The starting design was a 63-residue minibinder with three helices, modelled against an ABM domain-containing protein from Rhodospirillales.

Target sequence: MTIGGRLTIAALSLLALGGCTIATPFKGPGFDPKEGVTLEGPDRVVVAITRAVLQGDRSERSDFWTNVWRVEASLEARQGFIGYSLRRELFGAEAWTMTAWIDESSLDAFVSSSVHQTAIEQSLPALGQTGFARFEVERDDIPLSWDRAVEILEEDGRHYD

Starting binder sequence: MEKTYEELMSEVLKYLKEHYGFSEEALEEVVEQFDEFLGEDATEEERKILVKSFLKKVKKKGQ

The two are predicted to dock like this:
């Protein structure tokens, strides 16, 4: 059990820090920071964005992140995987993932995979509203900024209660 | 000399305490949320990038 008053203090402090997010740098086996997308393939690549509004207790929300990392570990060997970035609110409930793929069939294979399905099932207690989008971008636009990704998700994404 | 993740996090925690009045409990929660988010396999450089970005955001919002 973590320290008992911190969520109350964090909630008060969120009035000053509301909407603050952190994001990991984009990385993966198909991406080099200097050269960009390193996989051979088409000029346009596929980006998938997910959003979850987390609920449940601290343990259930922590389990969500554990499941995210289990999925991330599985991506290193996936055909057509370029890279990923994660984003979350601090002292808030919103979480996002971004993955990039050389083509749609590579993304489809991942979405249908047992590791992805298992992670969804194990994360259900922590999931409230969700959203997702997939779309093509020019390979030179990788890594896509989170501001742009969130904009596309809000404009074109599918959202579920 | 380049600062470590721990030194950068200490700067964040000091700033939050001094300028936002975070309790020790809230400061520990910040560290836990970073650890949870970074995972086991994050490199030192990846950790530093995240905390530097957060420090900038916190200082900007505190103006």

The binder's Tyr20, in helix 1, and Phe22, in the following loop, rested on the target helix bearing Leu17. Helix 2 lay against the target's Trp65, Arg88, Leu90 and Phe91, while helix 3 followed the target from Gly18 to Lys27. All structures and binding outcomes here were computed rather than measured. Each round mutated the binder's parent sequence, the best design up to that point.

In round 1, Glu36Gly + Glu46Arg was expected to hurt binding. Glu36, in helix 2, had formed a salt bridge with the target's Arg88, hydrogen-bonded to Ser62 and packed against Trp65. Glu46, in helix 3, had paired with the target's Lys27. The variant could not be placed with confidence, perhaps because it removed one charge pair and made the other repulsive.

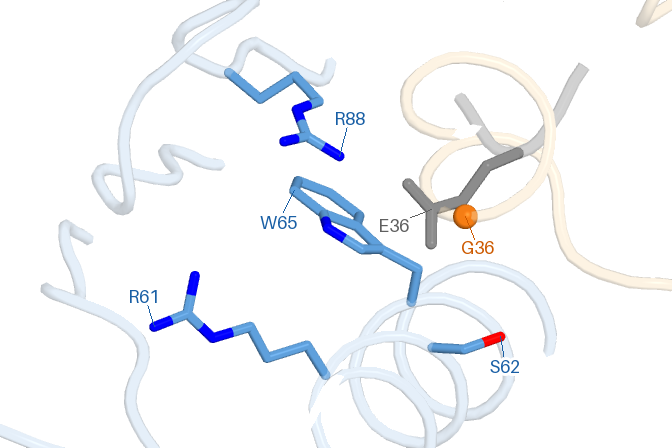
Glu36Gly beside the target's Ser62, Trp65 and Arg88, with the old side chain gray, the new residue orange and target residues blue. Here and below, any dashes link polar atoms that lie close in one sampled model; the text counts only contacts that most of the models share.

Round 2 brought Glu29Ala + Glu36Gln, which was expected to be a much weaker binder. No reliable pose emerged. Glutamine has nearly the shape of glutamate but no charge to pair with the target's Arg88. That loss may have mattered, although alanine also shortened a helix 2 side chain that had touched the target's Phe91.

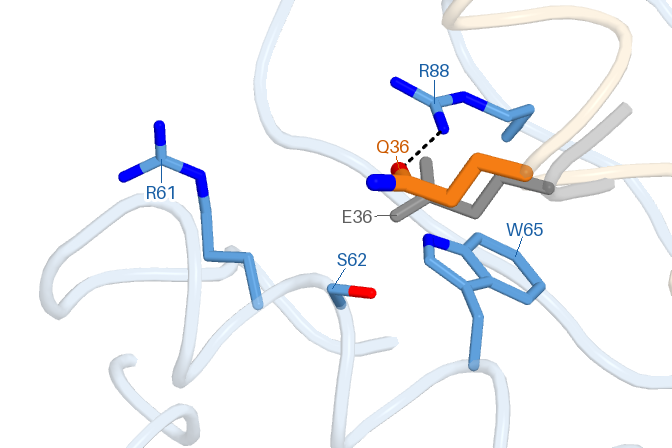
Glu36Gln near the target's Arg61, Ser62, Trp65 and Arg88.

Glu29Trp + Gly39Tyr + Leu50Tyr + Lys61Ile, in round 3, was expected to hurt badly. In helix 3, Leu50 had rested on the target's Ile22 and Ala23, and Lys61 had hydrogen-bonded to the Gly18 backbone. Gly39, in a loop, had only grazed the target's Trp69. The new aromatic rings may have caused crowding, but with no dependable pose the cause remained open.

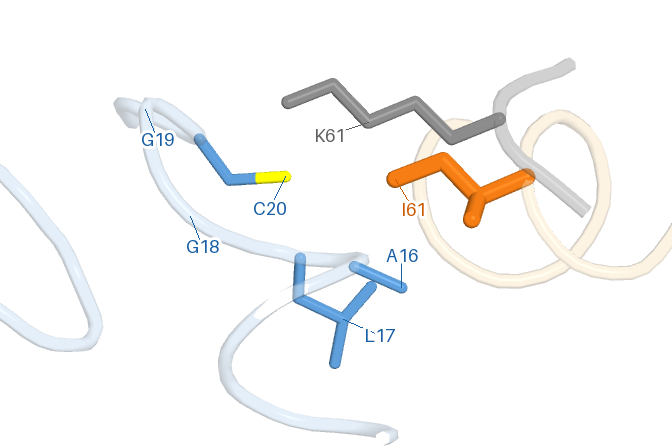
Lys61Ile alongside the target segment from Ala16 to Cys20.

For round 4, Glu36Ala + Leu38Phe was expected to weaken binding greatly. Alanine could not sustain the salt bridge to the target's Arg88, and phenylalanine enlarged a helix 2 residue that had only brushed Trp69. The binder's placement became uncertain, and either mutation could have been responsible.

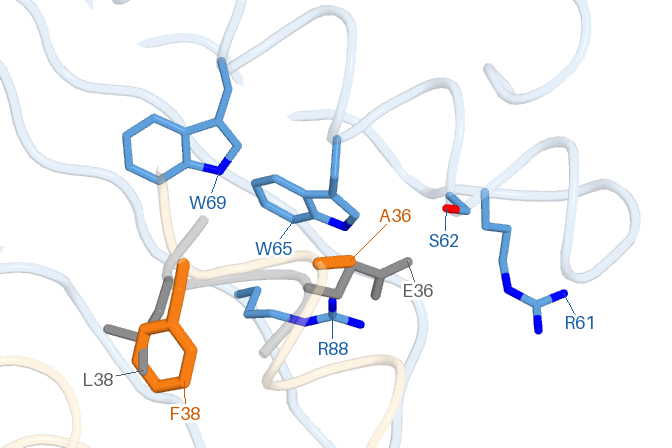
Glu36Ala + Leu38Phe with the target's Ser62, Trp65, Trp69 and Arg88.

Round 5 combined Glu18Lys + Gln33Leu + Phe34Val + Lys57Gln and was expected to leave binding about the same. Binder position 18 stayed clear of the target. In helix 2, Leu33 kept the packing on the target's Arg88 and Leu90 but lost the hydrogen bond to the Phe91 backbone, while the smaller Val34 scarcely reached Ile22 and Leu90. In helix 3, Gln57 gave up a hydrogen bond to the target's Thr21 side chain, kept one to its backbone and added packing on Cys20. Gains and losses may have cancelled, and the parent sequence stayed.

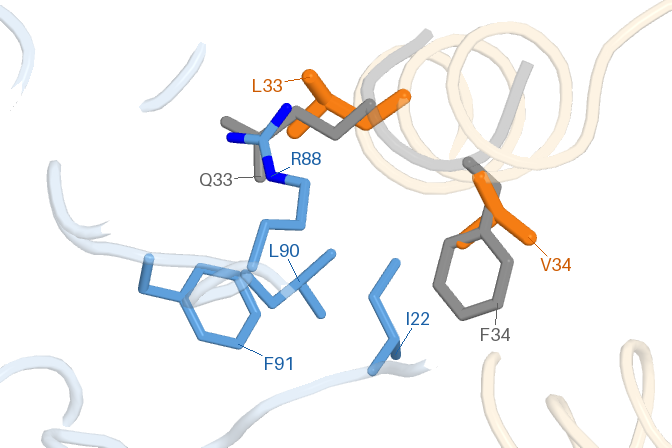
Gln33Leu + Phe34Val facing the target's Ile22, Arg88, Leu90 and Phe91.

In round 6, Tyr20Phe + Lys57Gln was expected to help, and it became the parent sequence. The binder's Phe20 still lay on the target's Ala16 and Leu17, and now also packed on Ser13, hydrogen-bonding to it through its own backbone. Gln57 again touched the target's Cys20 and bonded to the Thr21 backbone. A ring without a hydroxyl plausibly suited this largely nonpolar helix, though neither mutation was tested alone.

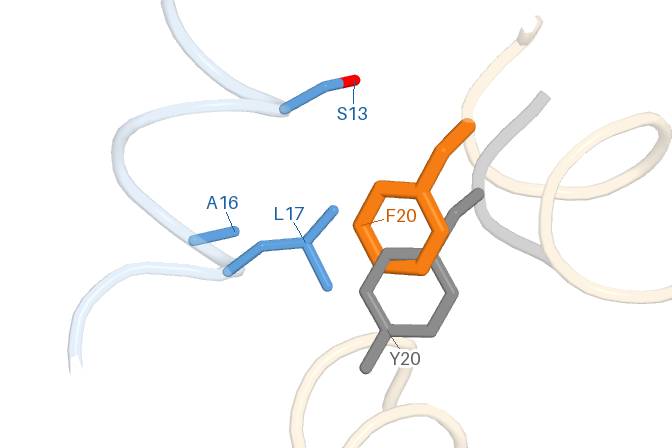
Tyr20Phe against the target's Ser13, Ala16 and Leu17.

Glu18Lys by itself, in round 7, was expected to make little difference and was not kept. Neither side chain made a lasting contact with the target from this helix 1 position, which probably explains why the charge reversal was tolerated.

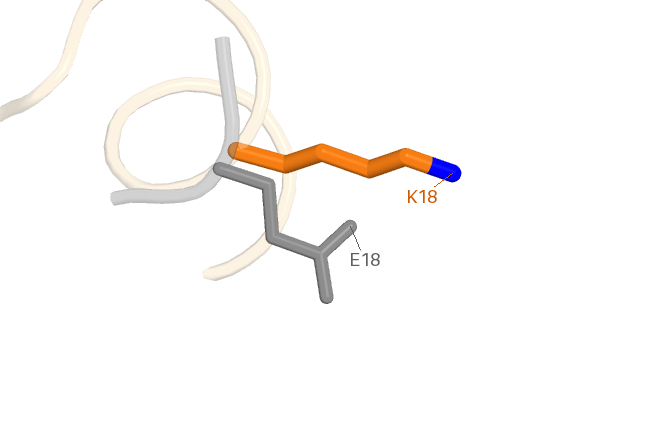
Glu18Lys, with no target residue close enough to be drawn.

Round 8 tested Leu50Phe, which was expected to be a far weaker binder. Leucine had fitted against the target's Ile22 and Ala23, whereas phenylalanine left no trustworthy pose. Both are hydrophobic, so the larger, rigid ring probably lacked room, as the tyrosine of round 3 may have.

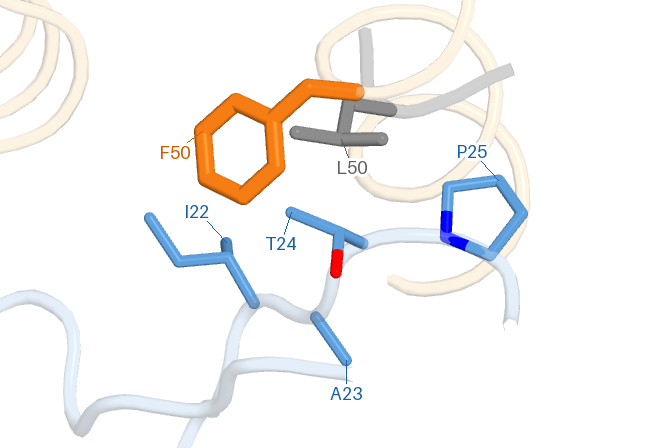
Leu50Phe beside the target's Ile22, Ala23, Thr24 and Pro25.

The mutations of round 9, Glu36Lys + Lys61Gln, were expected to hurt. In this parent sequence, Glu36 formed salt bridges with the target's Arg58 and Arg88 and also contacted Ser62 and Trp65. Lysine held none of these contacts, consistent with repulsion by the arginines. Gln61 still touched the target's Leu17 but lost Cys20 and the hydrogen bond to Gly18, so it may have shared in the decline.

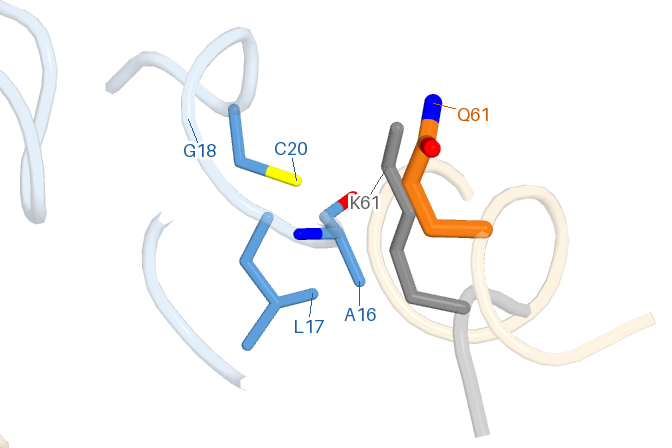
Lys61Gln near the target's Ala16, Leu17, Gly18 and Cys20.

With Ser53Gln, round 10 gave what was expected to be a stronger binder, and the mutation was carried forward. Serine, in helix 3, had hardly reached the target's Thr21. The longer glutamine packed on Ile22 and hydrogen-bonded to the Ala23 backbone. Its reach and amide group apparently let it use a backbone partner that serine had missed.

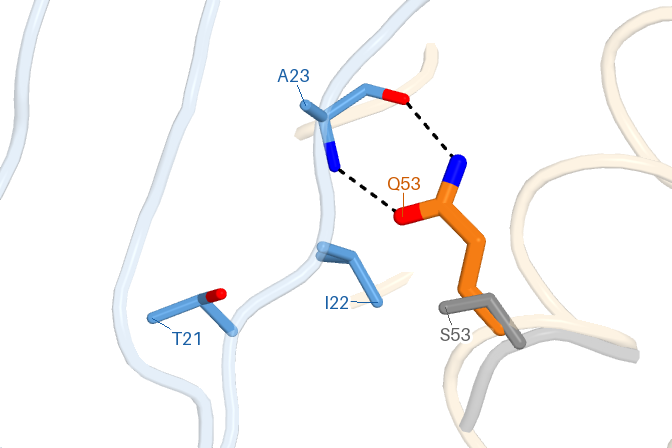
Ser53Gln next to the target's Thr21, Ile22 and Ala23.

In round 11, Leu50Asp was expected to hurt severely. Leucine had covered the target's Ile22, Ala23 and Thr24, but aspartate touched only Ile22, and the binder's Glu36 lost its hold on Ser62. Placing a charge against a nonpolar surface probably cost more in displaced water than any contact repaid.

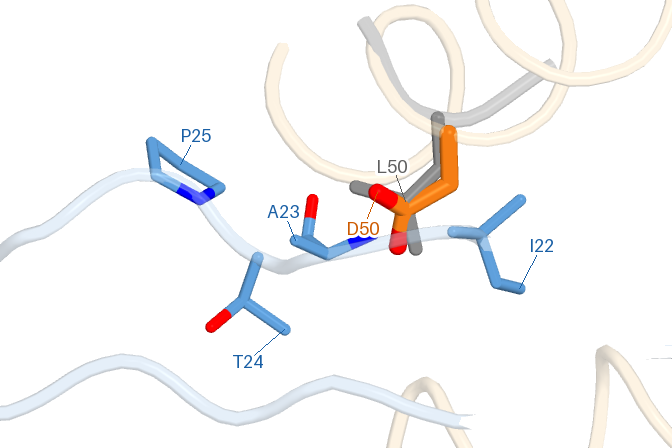
Leu50Asp with the target strand residues Ile22 and Ala23 and the adjoining Thr24 and Pro25.

Round 12 introduced Gln53Leu + Phe54Leu, and much weaker binding was expected. Leucine at 53 could not make the side-chain hydrogen bond to the target's Ala23 backbone, and leucine at 54 replaced a ring that had packed on Leu90 and Phe91. No convincing pose was found, and the two effects could not be separated.

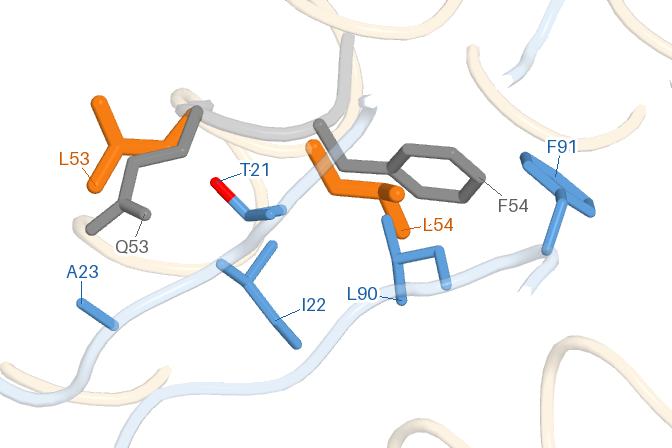
Gln53Leu + Phe54Leu laid onto the parent sequence's pose, near the target's Ile22, Ala23, Leu90 and Phe91.

Phe37His, in round 13, was expected to help and entered the parent sequence. Phenylalanine, in helix 2, had sat among the target's Ile22, Thr24, Trp65, Leu86, Arg87 and Arg88. Histidine lost Thr24 and a backbone hydrogen bond to Trp69, but kept the other packing and added hydrogen bonds to the Leu86 backbone and Arg88. The pocket seemed to favor a flat ring that could also satisfy polar groups.

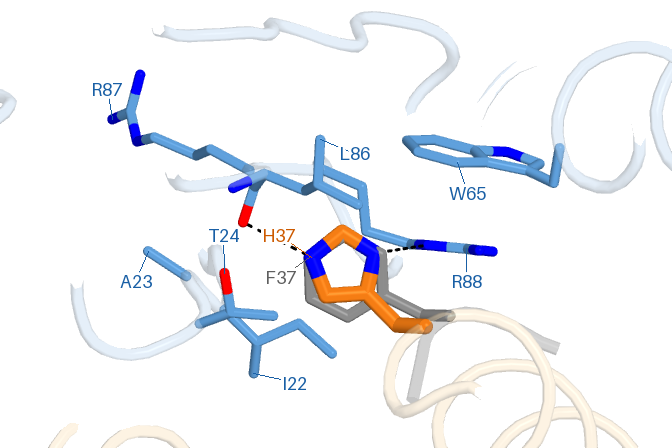
Phe37His among the target's Ile22, Trp65, Leu86, Arg87 and Arg88.

Round 14 made the mutation Leu38Val, which was expected to hurt greatly. The variant had no well-defined pose, although leucine had made only glancing contact with the target's Trp69. The contacts did not explain this result. Valine branches close to the backbone and may have disturbed helix 2.

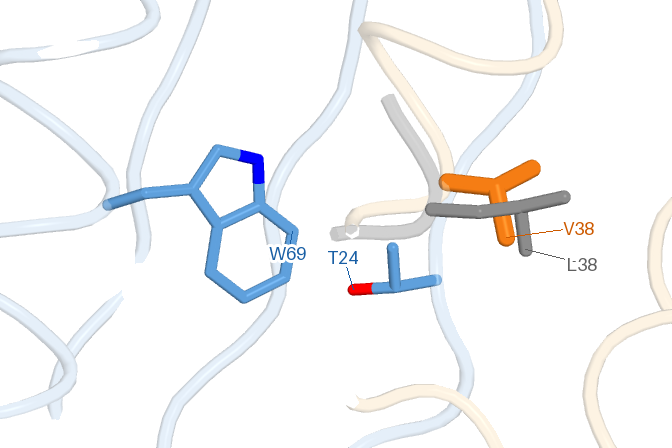
Leu38Val laid onto the parent sequence's pose, near the target's Thr24 and Trp69.

In round 15, Glu32Tyr + Gln33Leu + Asp41Asn + Leu50Val was expected to be a stronger binder, and the whole set was retained. In helix 2, Tyr32 traded a salt bridge with the target's Arg58 for packing against it and a hydrogen bond to Ser62. Leu33 kept a nonpolar contact with the target's Leu90 while losing a hydrogen bond to its backbone. Binder position 41, in a loop, remained off the interface. Val50 touched only the target's Ile22, as aspartate had, suggesting that charge had been the greater problem in round 11. No single mutation could be credited with the gain.

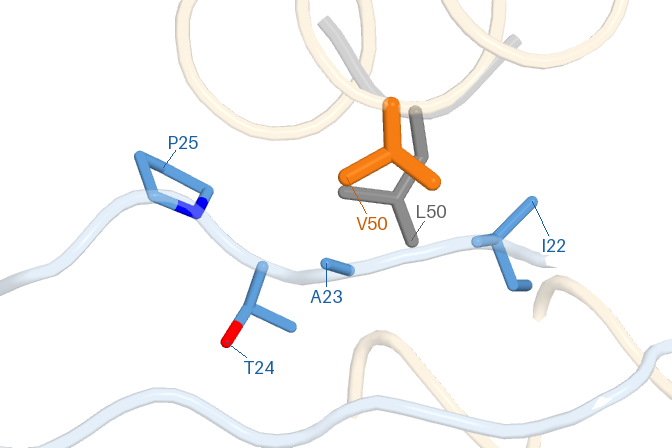
Leu50Val beside the target's Ile22, Ala23, Thr24 and Pro25.

Tyr32Gln, in round 16, was expected to bind about as well as the parent sequence, which was kept. Glutamine replaced the packing on the target's Arg58 and the bond to Ser62 with a hydrogen bond to Arg58. The ring therefore appeared unnecessary for the preceding gain.

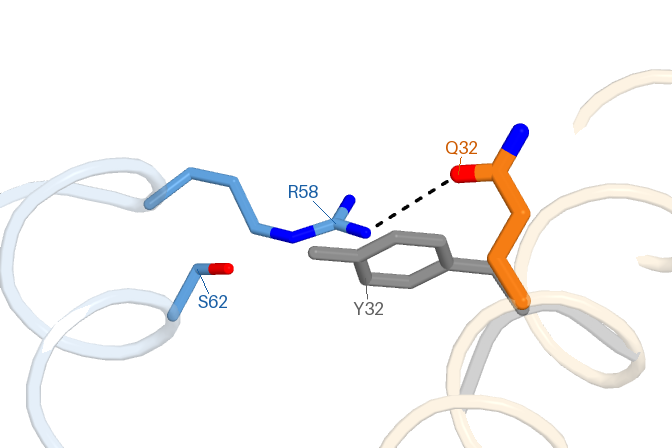
Tyr32Gln facing the target's Arg58 and Ser62.

Round 17 tested Leu38Ala, which was expected neither to help nor to hurt and was not adopted. Like leucine, alanine only skimmed the target's Trp69. Lost bulk was thus an unlikely explanation for round 14. Helix preference fitted better, since alanine and leucine both favor helices more than valine does, but this remained an inference.

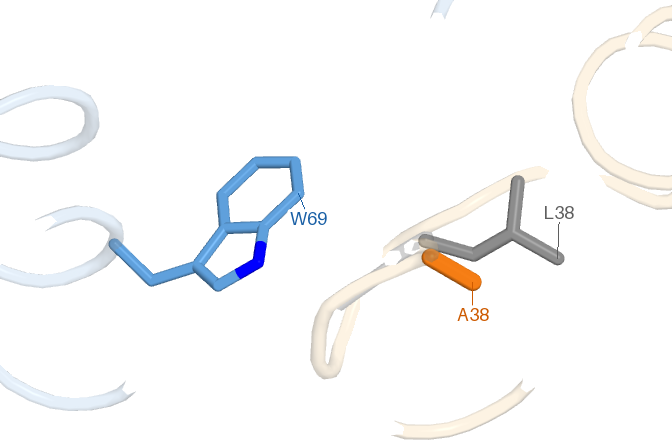
Leu38Ala near the target's Trp69.

The best design overall came from round 15 and carried Tyr20Phe + Glu32Tyr + Gln33Leu + Phe37His + Asp41Asn + Leu50Val + Ser53Gln + Lys57Gln. It was expected to be a far stronger binder than the starting design, and its interface was predicted with confidence.

Final binder sequence: MEKTYEELMSEVLKYLKEHFGFSEEALEEVVYLFDEHLGENATEEERKIVVKQFLKQVKKKGQ

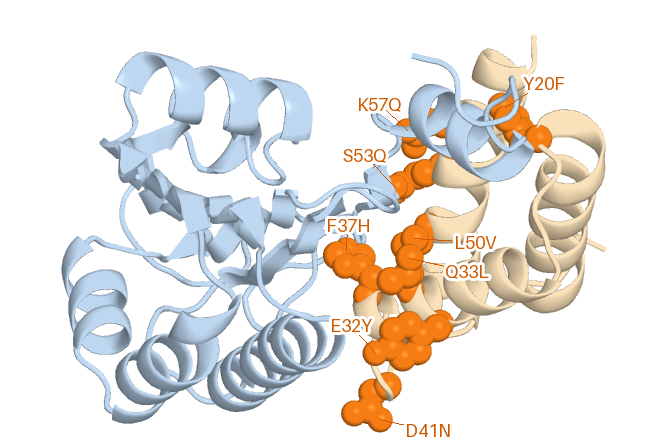
The whole final complex, with the target pale blue, the binder pale orange and side chains that differ from the start as orange spheres.

Taken together, the predictions favored a binder that covered the target's nonpolar surfaces while meeting the polar groups beside them. Binder Phe20 and Phe22 covered the target's Leu17, while Leu33, Phe34 and Phe54 covered Leu90, with both of these rings also reaching Ile22. Histidine at binder position 37 suited the pocket by the target's Trp65, Leu86 and Arg88, and glutamines at 53 and 57 supplied hydrogen bonds to the target backbone at Ala23 and Thr21. Binder position 50 favored a modest aliphatic side chain, leucine or valine, against the target's Ile22.

The predictions also favored keeping binder Glu36 opposite the target's Arg88, since every variant that replaced it fared worse, though always alongside another mutation. Glu46 likewise stayed paired with the target's Lys27. Binder position 18 tolerated either charge, and 32 accepted tyrosine or glutamine. The substitutions to avoid were an aromatic ring or a negative charge at 50, valine at 38, and leucines at 53 and 54 together.